Client: The target is the ATP synthase epsilon chain from Mycoplasmopsis.

Target sequence: MINRKTTYLKITTLQEIFFEGPVKSVTLRTKAGGAICLQPNRTPFFSTIDICELTINTPRDKDYKICSIGGGLVYADASNINIITDDIIFGKNINIERAKIDRDFALAQLEKFRDTKEEVQYEIKLRKALNRIDVYNRNNN

Starting minibinder: DDESMERFLAIAELALVAAEYGGSSVVSVSLDDISVPVVVDFDDDSVRLLRLLIKLLKKEVEREERRRRRR

Backbone model:
Amino acid sequence: MINRKTTYLKITTLQEIFFEGPVKSVTLRTKAGGAICLQPNRTPFFSTIDICELTINTPRDKDYKICSIGGGLVYADASNINIITDDIIFGKNINIERAKIDRDFALAQLEKFRDTKEEVQYEIKLRKALNRIDVYNRNNN
Amino acid sequence: DDESMERFLAIAELALVAAEYGGSSVVSVSLDDISVPVVVDFDDDSVRLLRLLIKLLKKEVEREERRRRRR
């Protein structure tokens, strides 16, 4: 029996490997199961990822990181966590002025396209912008 | 584990099949004697996202295969 203290996290986007390395934990939200903390030595797990805050390690850790993730897929097992996403950013890199513009644009479009098929895409854009604002505020406070 | 990304891709592809034919969203996916419960959101936007993410995942699996072959 192997009792690992870390697991290997790899977060990949279309453009690049966003993060790769040993971590103690990853905390995120799944669409169906809510918040989950992924740690070493777990049984195999697969889920879709909600628009949420994603944290690497804990606030007491020197290498703690907080991210805004706009959806994705996760697979984890005893020694690996693999995440694929098209929308992730470290909290320290969030452009707060752009996030507020995106929020306001999405709100205006929601009113314009109320009760249409397009409403869903602007609801998603709003949720992503609000998530980036929330993560920015948590990273700076 | 060398096979972790391959399992990820296999499960994701089965989840897409389930999402395209199912109305509601818990399936049990069996792979190599491992059963993984999979929760999949079935609205049209979730299926589109899943397809995009599978394409990205295929690229990452191919990248890892190339790294292994060069070692």

Consultant: All structures and binding effects here are computed rather than measured, so experiments might show something different.

Client: The first candidate changes the binder's F to W at position 8, V to I at position 36 and L to M at position 56. How does it fare?

Consultant: Predicted affinity is about level, so the starting design stays as the parent, the best so far. Binder F8, in the first helix, nestles among target F46, L73, V74, Y75 and residues 82 to 84. The larger W keeps F46 and Y75 but otherwise turns to P44, F45 and A76, and the pose shifts. I36 loses target F45 and M56 loses L14, while new salt bridges to K31 and D86 may compensate.

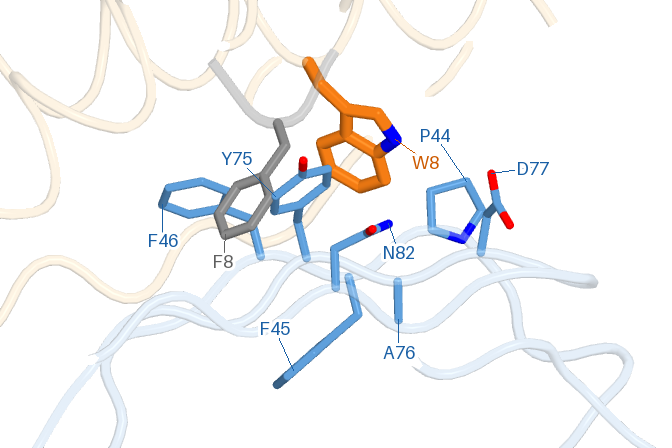
F to W at position 8 near target P44, F45, F46 and Y75, with the old side chain gray, the new one orange and target residues blue. Throughout, dashed lines are the polar contacts of just the one model drawn; the text counts only contacts that most of the models share.

Client: What about F to A at position 8, with L to F at positions 52 and 56?

Consultant: That is a large predicted loss, with no reliable bound structure. Alanine would leave the F8 site mostly empty, a plausible cause, though the two new rings in the second helix could also contribute.

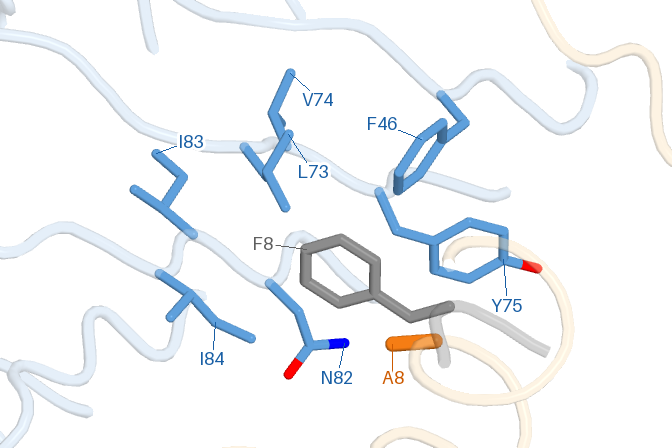
F to A at position 8, with target F46, L73, Y75 and I84.

Client: And F to D at position 8, V to L at position 36 and L to N at position 52?

Consultant: It is predicted to bind far more weakly, and its placement is uncertain. Burying a charge among the target's F46, L73 and I84 should be costly, but the other substitutions cannot be cleared.

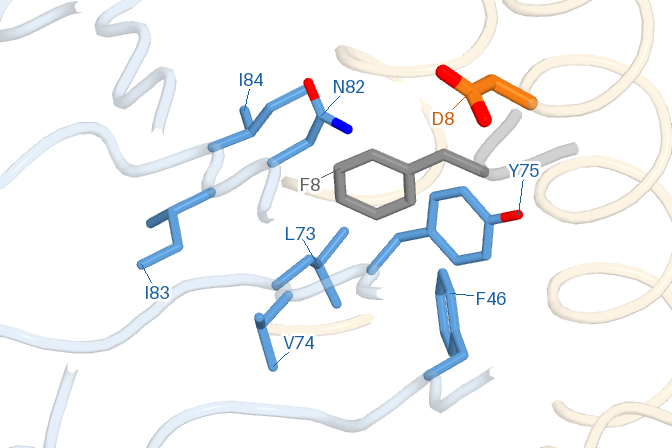
F to D at position 8, with target F46, L73, Y75 and I84.

Client: Suppose we take S to D at position 4, A to E at position 12 and S to Q at position 46.

Consultant: Predicted affinity is much lower, and no dependable pose emerges. In the parent, S4 hydrogen-bonds to target N82, A12 lies against F46, and binder S46 hydrogen-bonds to K31. Any of these could suffer, and glutamate seems especially ill suited to the nonpolar ring of F46.

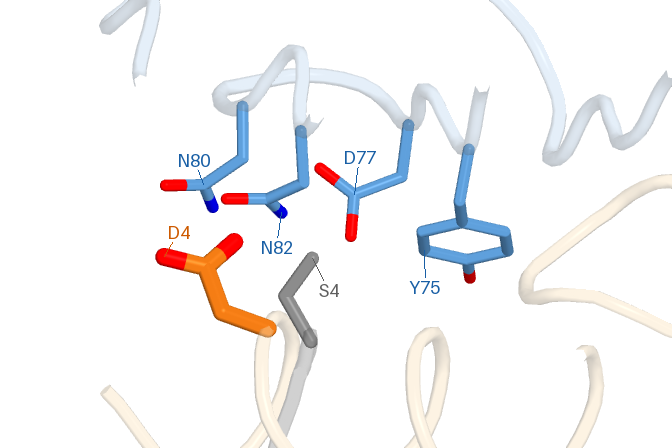
S to D at position 4, laid onto the earlier design's pose, near target Y75, D77, N80 and N82.

Client: How about D to Y at position 1, I to M at position 11 and S to E at position 46?

Consultant: The score is essentially unchanged, and the parent stays. Y1 removes a like-charge pairing with target D77, and binder E46 forms a salt bridge with K31. However, M11 keeps only F46 where isoleucine also reached Y75, and binder R7 loses its hydrogen bond to Y75. These effects may cancel.

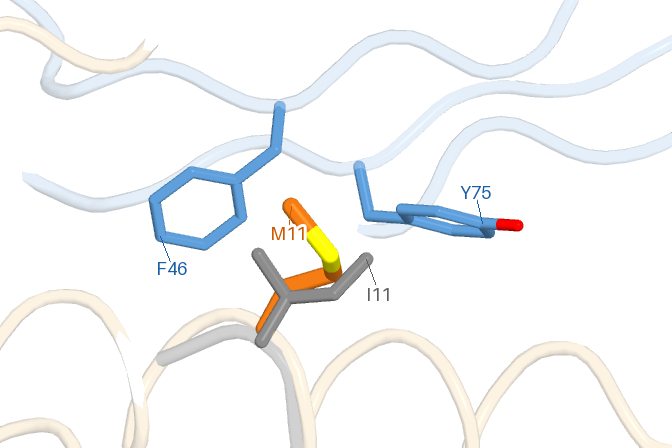
I to M at position 11, with target F46 and Y75.

Client: What does R to H at position 7 do alone?

Consultant: It makes no real difference to predicted binding and is not kept. This first-helix arginine hydrogen-bonds to target Y75 and forms a salt bridge with D77, whereas histidine simply rests against Y75. Those polar links appear replaceable.

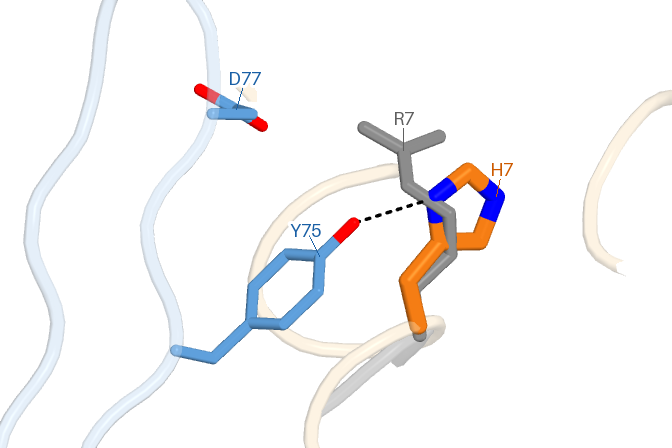
R to H at position 7, with target Y75 and D77.

Client: Next are P to W at position 37, L to Y at position 57 and R to Y at position 63.

Consultant: This candidate is far inferior by the score, with no trustworthy pose. The parent's L57 sits against target I84, while P37 and R63 only graze the target. The bulky aromatics may not fit, but no single one can be blamed.

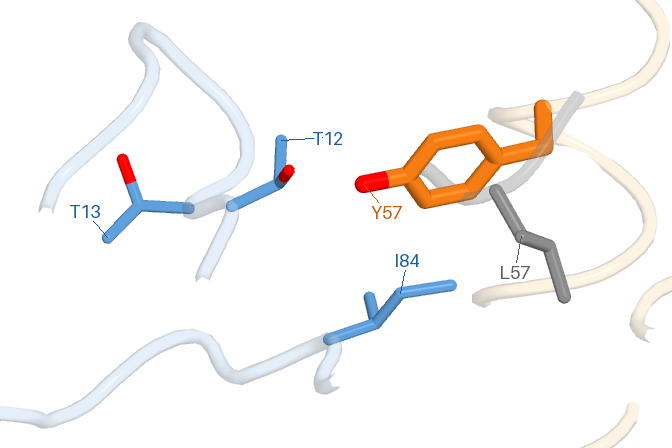
L to Y at position 57, with target T12, T13 and I84.

Client: What of S to D at position 4, R to Q at position 63 and R to W at position 67?

Consultant: A large predicted loss follows, again without a credible complex. Removing binder R67 from beside target K10 should ease repulsion, yet no benefit shows. Both candidates with D4 fare badly, perhaps because it approaches target D77, though neither isolates it.

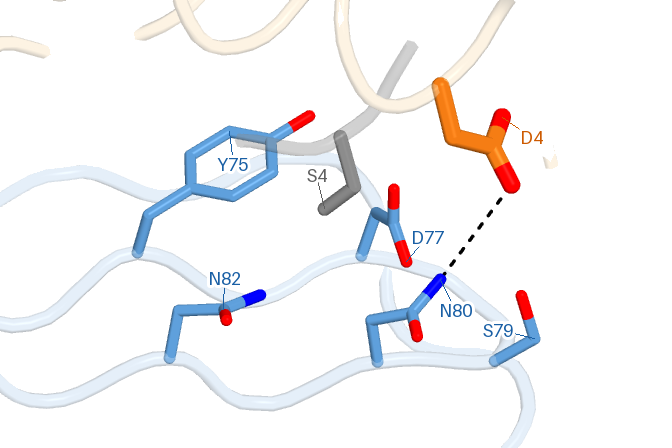
S to D at position 4, with target Y75, D77, N80 and N82.

Client: Now S to N at position 4, D to E at position 45 and L to H at position 53?

Consultant: This is predicted to bind more tightly and becomes the parent. N4 gives up the hydrogen bond to target N82 but reaches Y75. In the second helix, the longer E45 meets target I124, and H53 keeps leucine's contacts with G72, L73, I84 and T85. Elsewhere, R7 loses its polar links, while binder P37 and V39 gain backbone hydrogen bonds with target F46. That strand pairing may explain the gain, but the substitutions share the credit.

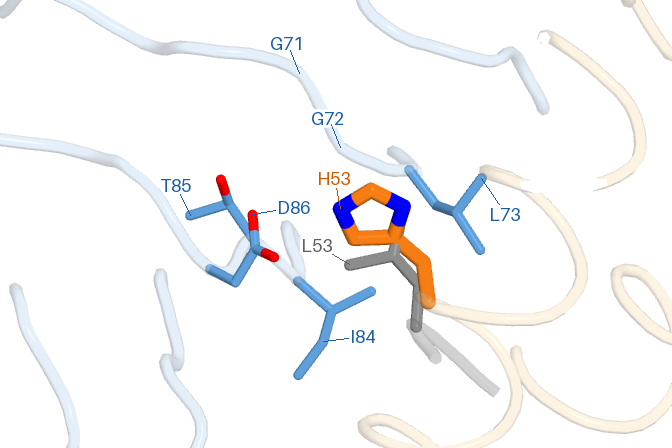
L to H at position 53, with target G72, L73, I84, T85 and D86.

Client: On that parent, what about A to M at position 15, and E to Y at positions 60 and 64?

Consultant: Predicted affinity is lower. M15 touches target F46 as alanine did. Both second-helix glutamates form salt bridges with target K10; Y60 offers a hydrogen bond instead, and Y64 makes no lasting contact. The lost charge pairing is the likeliest reason.

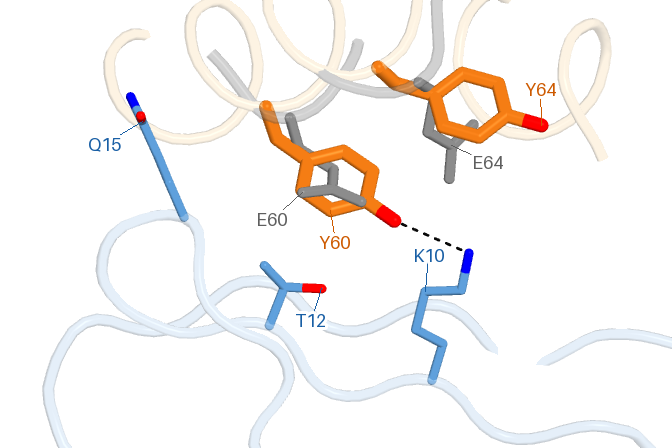
E to Y at positions 60 and 64, with target K10, T12 and Q15.

Client: And F to L at position 8, R to Y at position 63 and E to L at position 64?

Consultant: The predicted loss is large. Leucine retains target F46, Y75 and I84 but no longer reaches L73, V74, N82 or I83. Neither Y63 nor L64 engages the target, and both salt bridges to K10 disappear, including E60's. A poorly filled site and lost charge pairs probably add up.

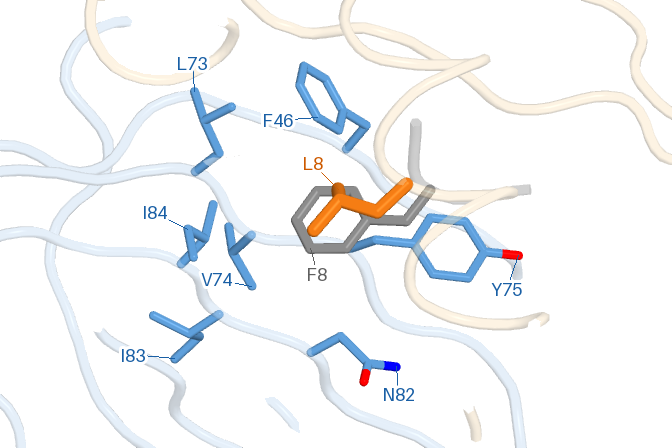
F to L at position 8, with target F46, L73, V74, Y75 and I84.

Client: What happens with just L to M at position 56?

Consultant: It brings a predicted gain and is carried forward. Methionine keeps leucine's contacts with target L14, I84 and D86 and adds T85, while nearby binder H53 trades contact with I84 for a hydrogen bond to D86. A longer, flexible side chain seems to suit this surface. The first candidate also had it, but with other substitutions and a shifted pose.

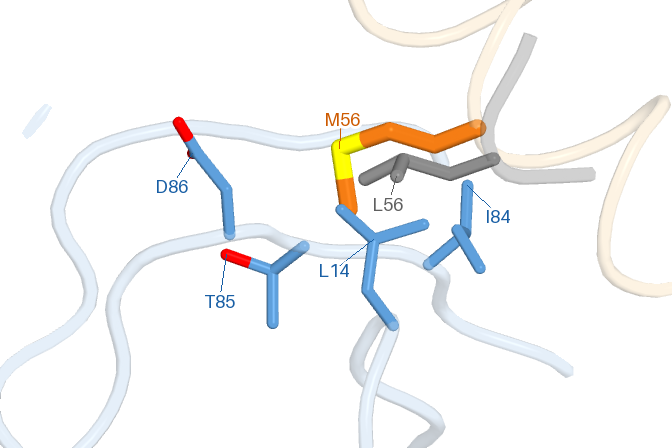
L to M at position 56, with target L14, I84, T85 and D86.

Client: Then P to N at position 37, in the binder's second strand?

Consultant: Predicted affinity holds steady, so the parent stands. Unlike proline, asparagine has a backbone NH, and it adds a backbone hydrogen bond with target P44 to the one with F46. Binder V39 loses its backbone bond with T48, which may offset that.

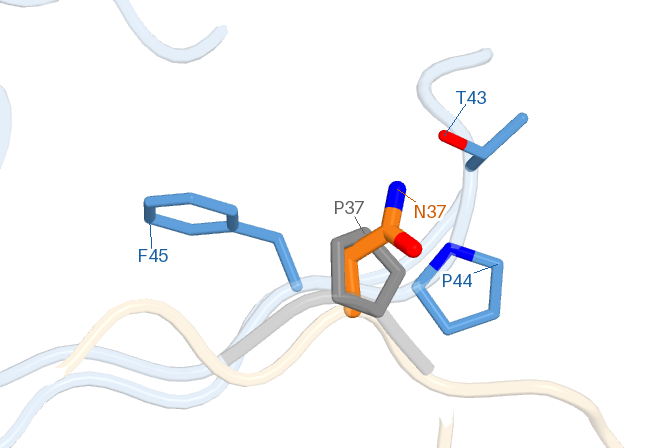
P to N at position 37, with target T43, P44 and F45.

Client: What if P to N at position 37 comes with A to K at position 10 and H to G at position 53?

Consultant: That candidate is superior by the score and becomes the parent. N37 again bonds to target P44 and F46, and binder K10 makes no stable contact. G53 gives up histidine's bond to D86 and only brushes L73 and I84. Elsewhere, binder V36 reaches Y75 and V40 reaches F46. Since N37 alone was neutral, the gain presumably needs one or both other substitutions. Glycine may let the binder settle closer, but the contacts do not establish that.

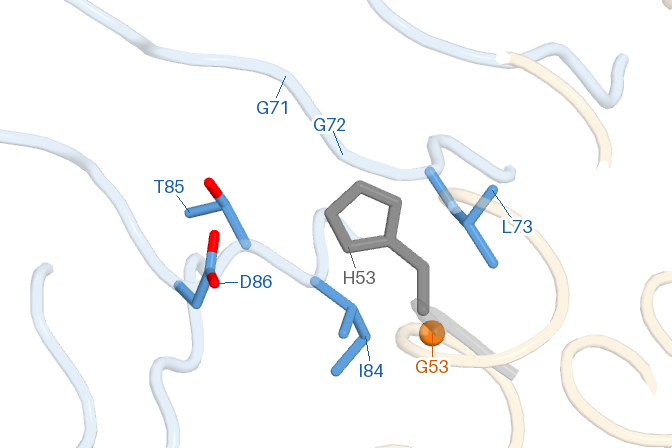
H to G at position 53, with target G71, G72, L73, I84 and D86.

Client: How does D to P at position 41 fare?

Consultant: It is predicted to bind more weakly. This loop residue touches target A32, and proline adds K31, so the contacts do not explain the loss. Proline may strain the loop, or the negative charge near K31 may be missed.

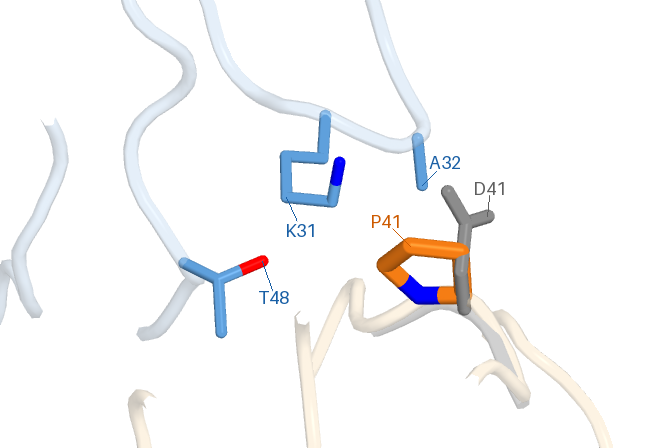
D to P at position 41, with target K31, A32 and T48.

Client: And I to V at position 11?

Consultant: There is no appreciable predicted change, and it is not adopted. The shorter valine keeps target F46 and lets go of Y75, as methionine did, suggesting that this Y75 contact is dispensable.

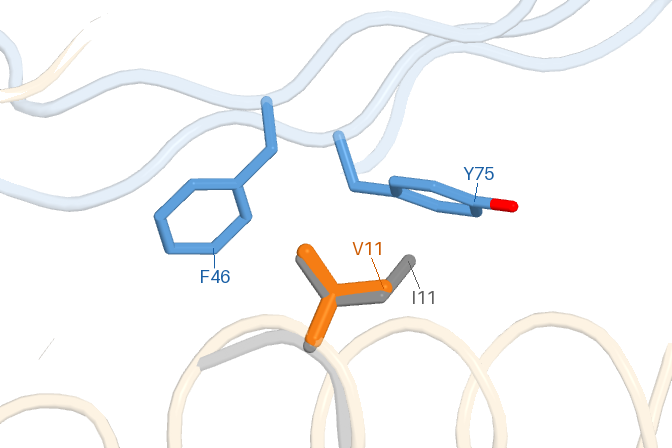
I to V at position 11, with target F46 and Y75.

Client: Which design is best overall?

Consultant: The current parent, carrying N4, K10, N37, E45, G53 and M56. Its predicted affinity is far higher than the starting design's, and its interface is modelled with confidence.

Final sequence: DDENMERFLKIAELALVAAEYGGSSVVSVSLDDISVNVVVDFDDESVRLLRLGIKMLKKEVEREERRRRRR

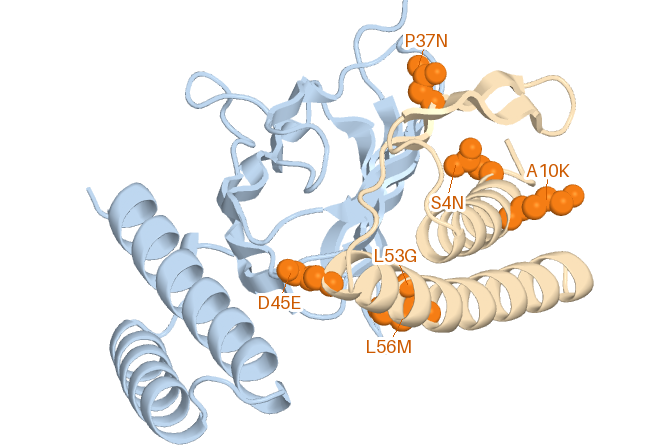
The final complex, with the target pale blue, the binder pale orange and side chains that differ from the start as orange spheres.

Client: So what does this target want from a binder?

Consultant: The predictions favor nonpolar cover for the target's F46, L73, Y75 and I84. That means an aromatic at binder position 8, with hydrophobic support from positions 11, 12, 15, 38, 50 and 57. Methionine at position 56 is the one gain traced to a single substitution, while position 53 needs no large side chain.

They also favor backbone pairing of binder positions 37 and 39 with target P44 and F46. Around that core, acidic residues suit the target's basic ones: binder E60 and E64 pair with K10, D43 with K31, and E45 with K31 and R127. Positions 7 and 11 allow some variation.

The predictions disfavor proline at position 41. With less certainty, because the substitutions came in groups, they also argue against smaller or charged residues at position 8, acids at positions 4 and 12, added aromatic bulk at positions 37, 52, 56 and 57, and giving up the salt bridges to target K10.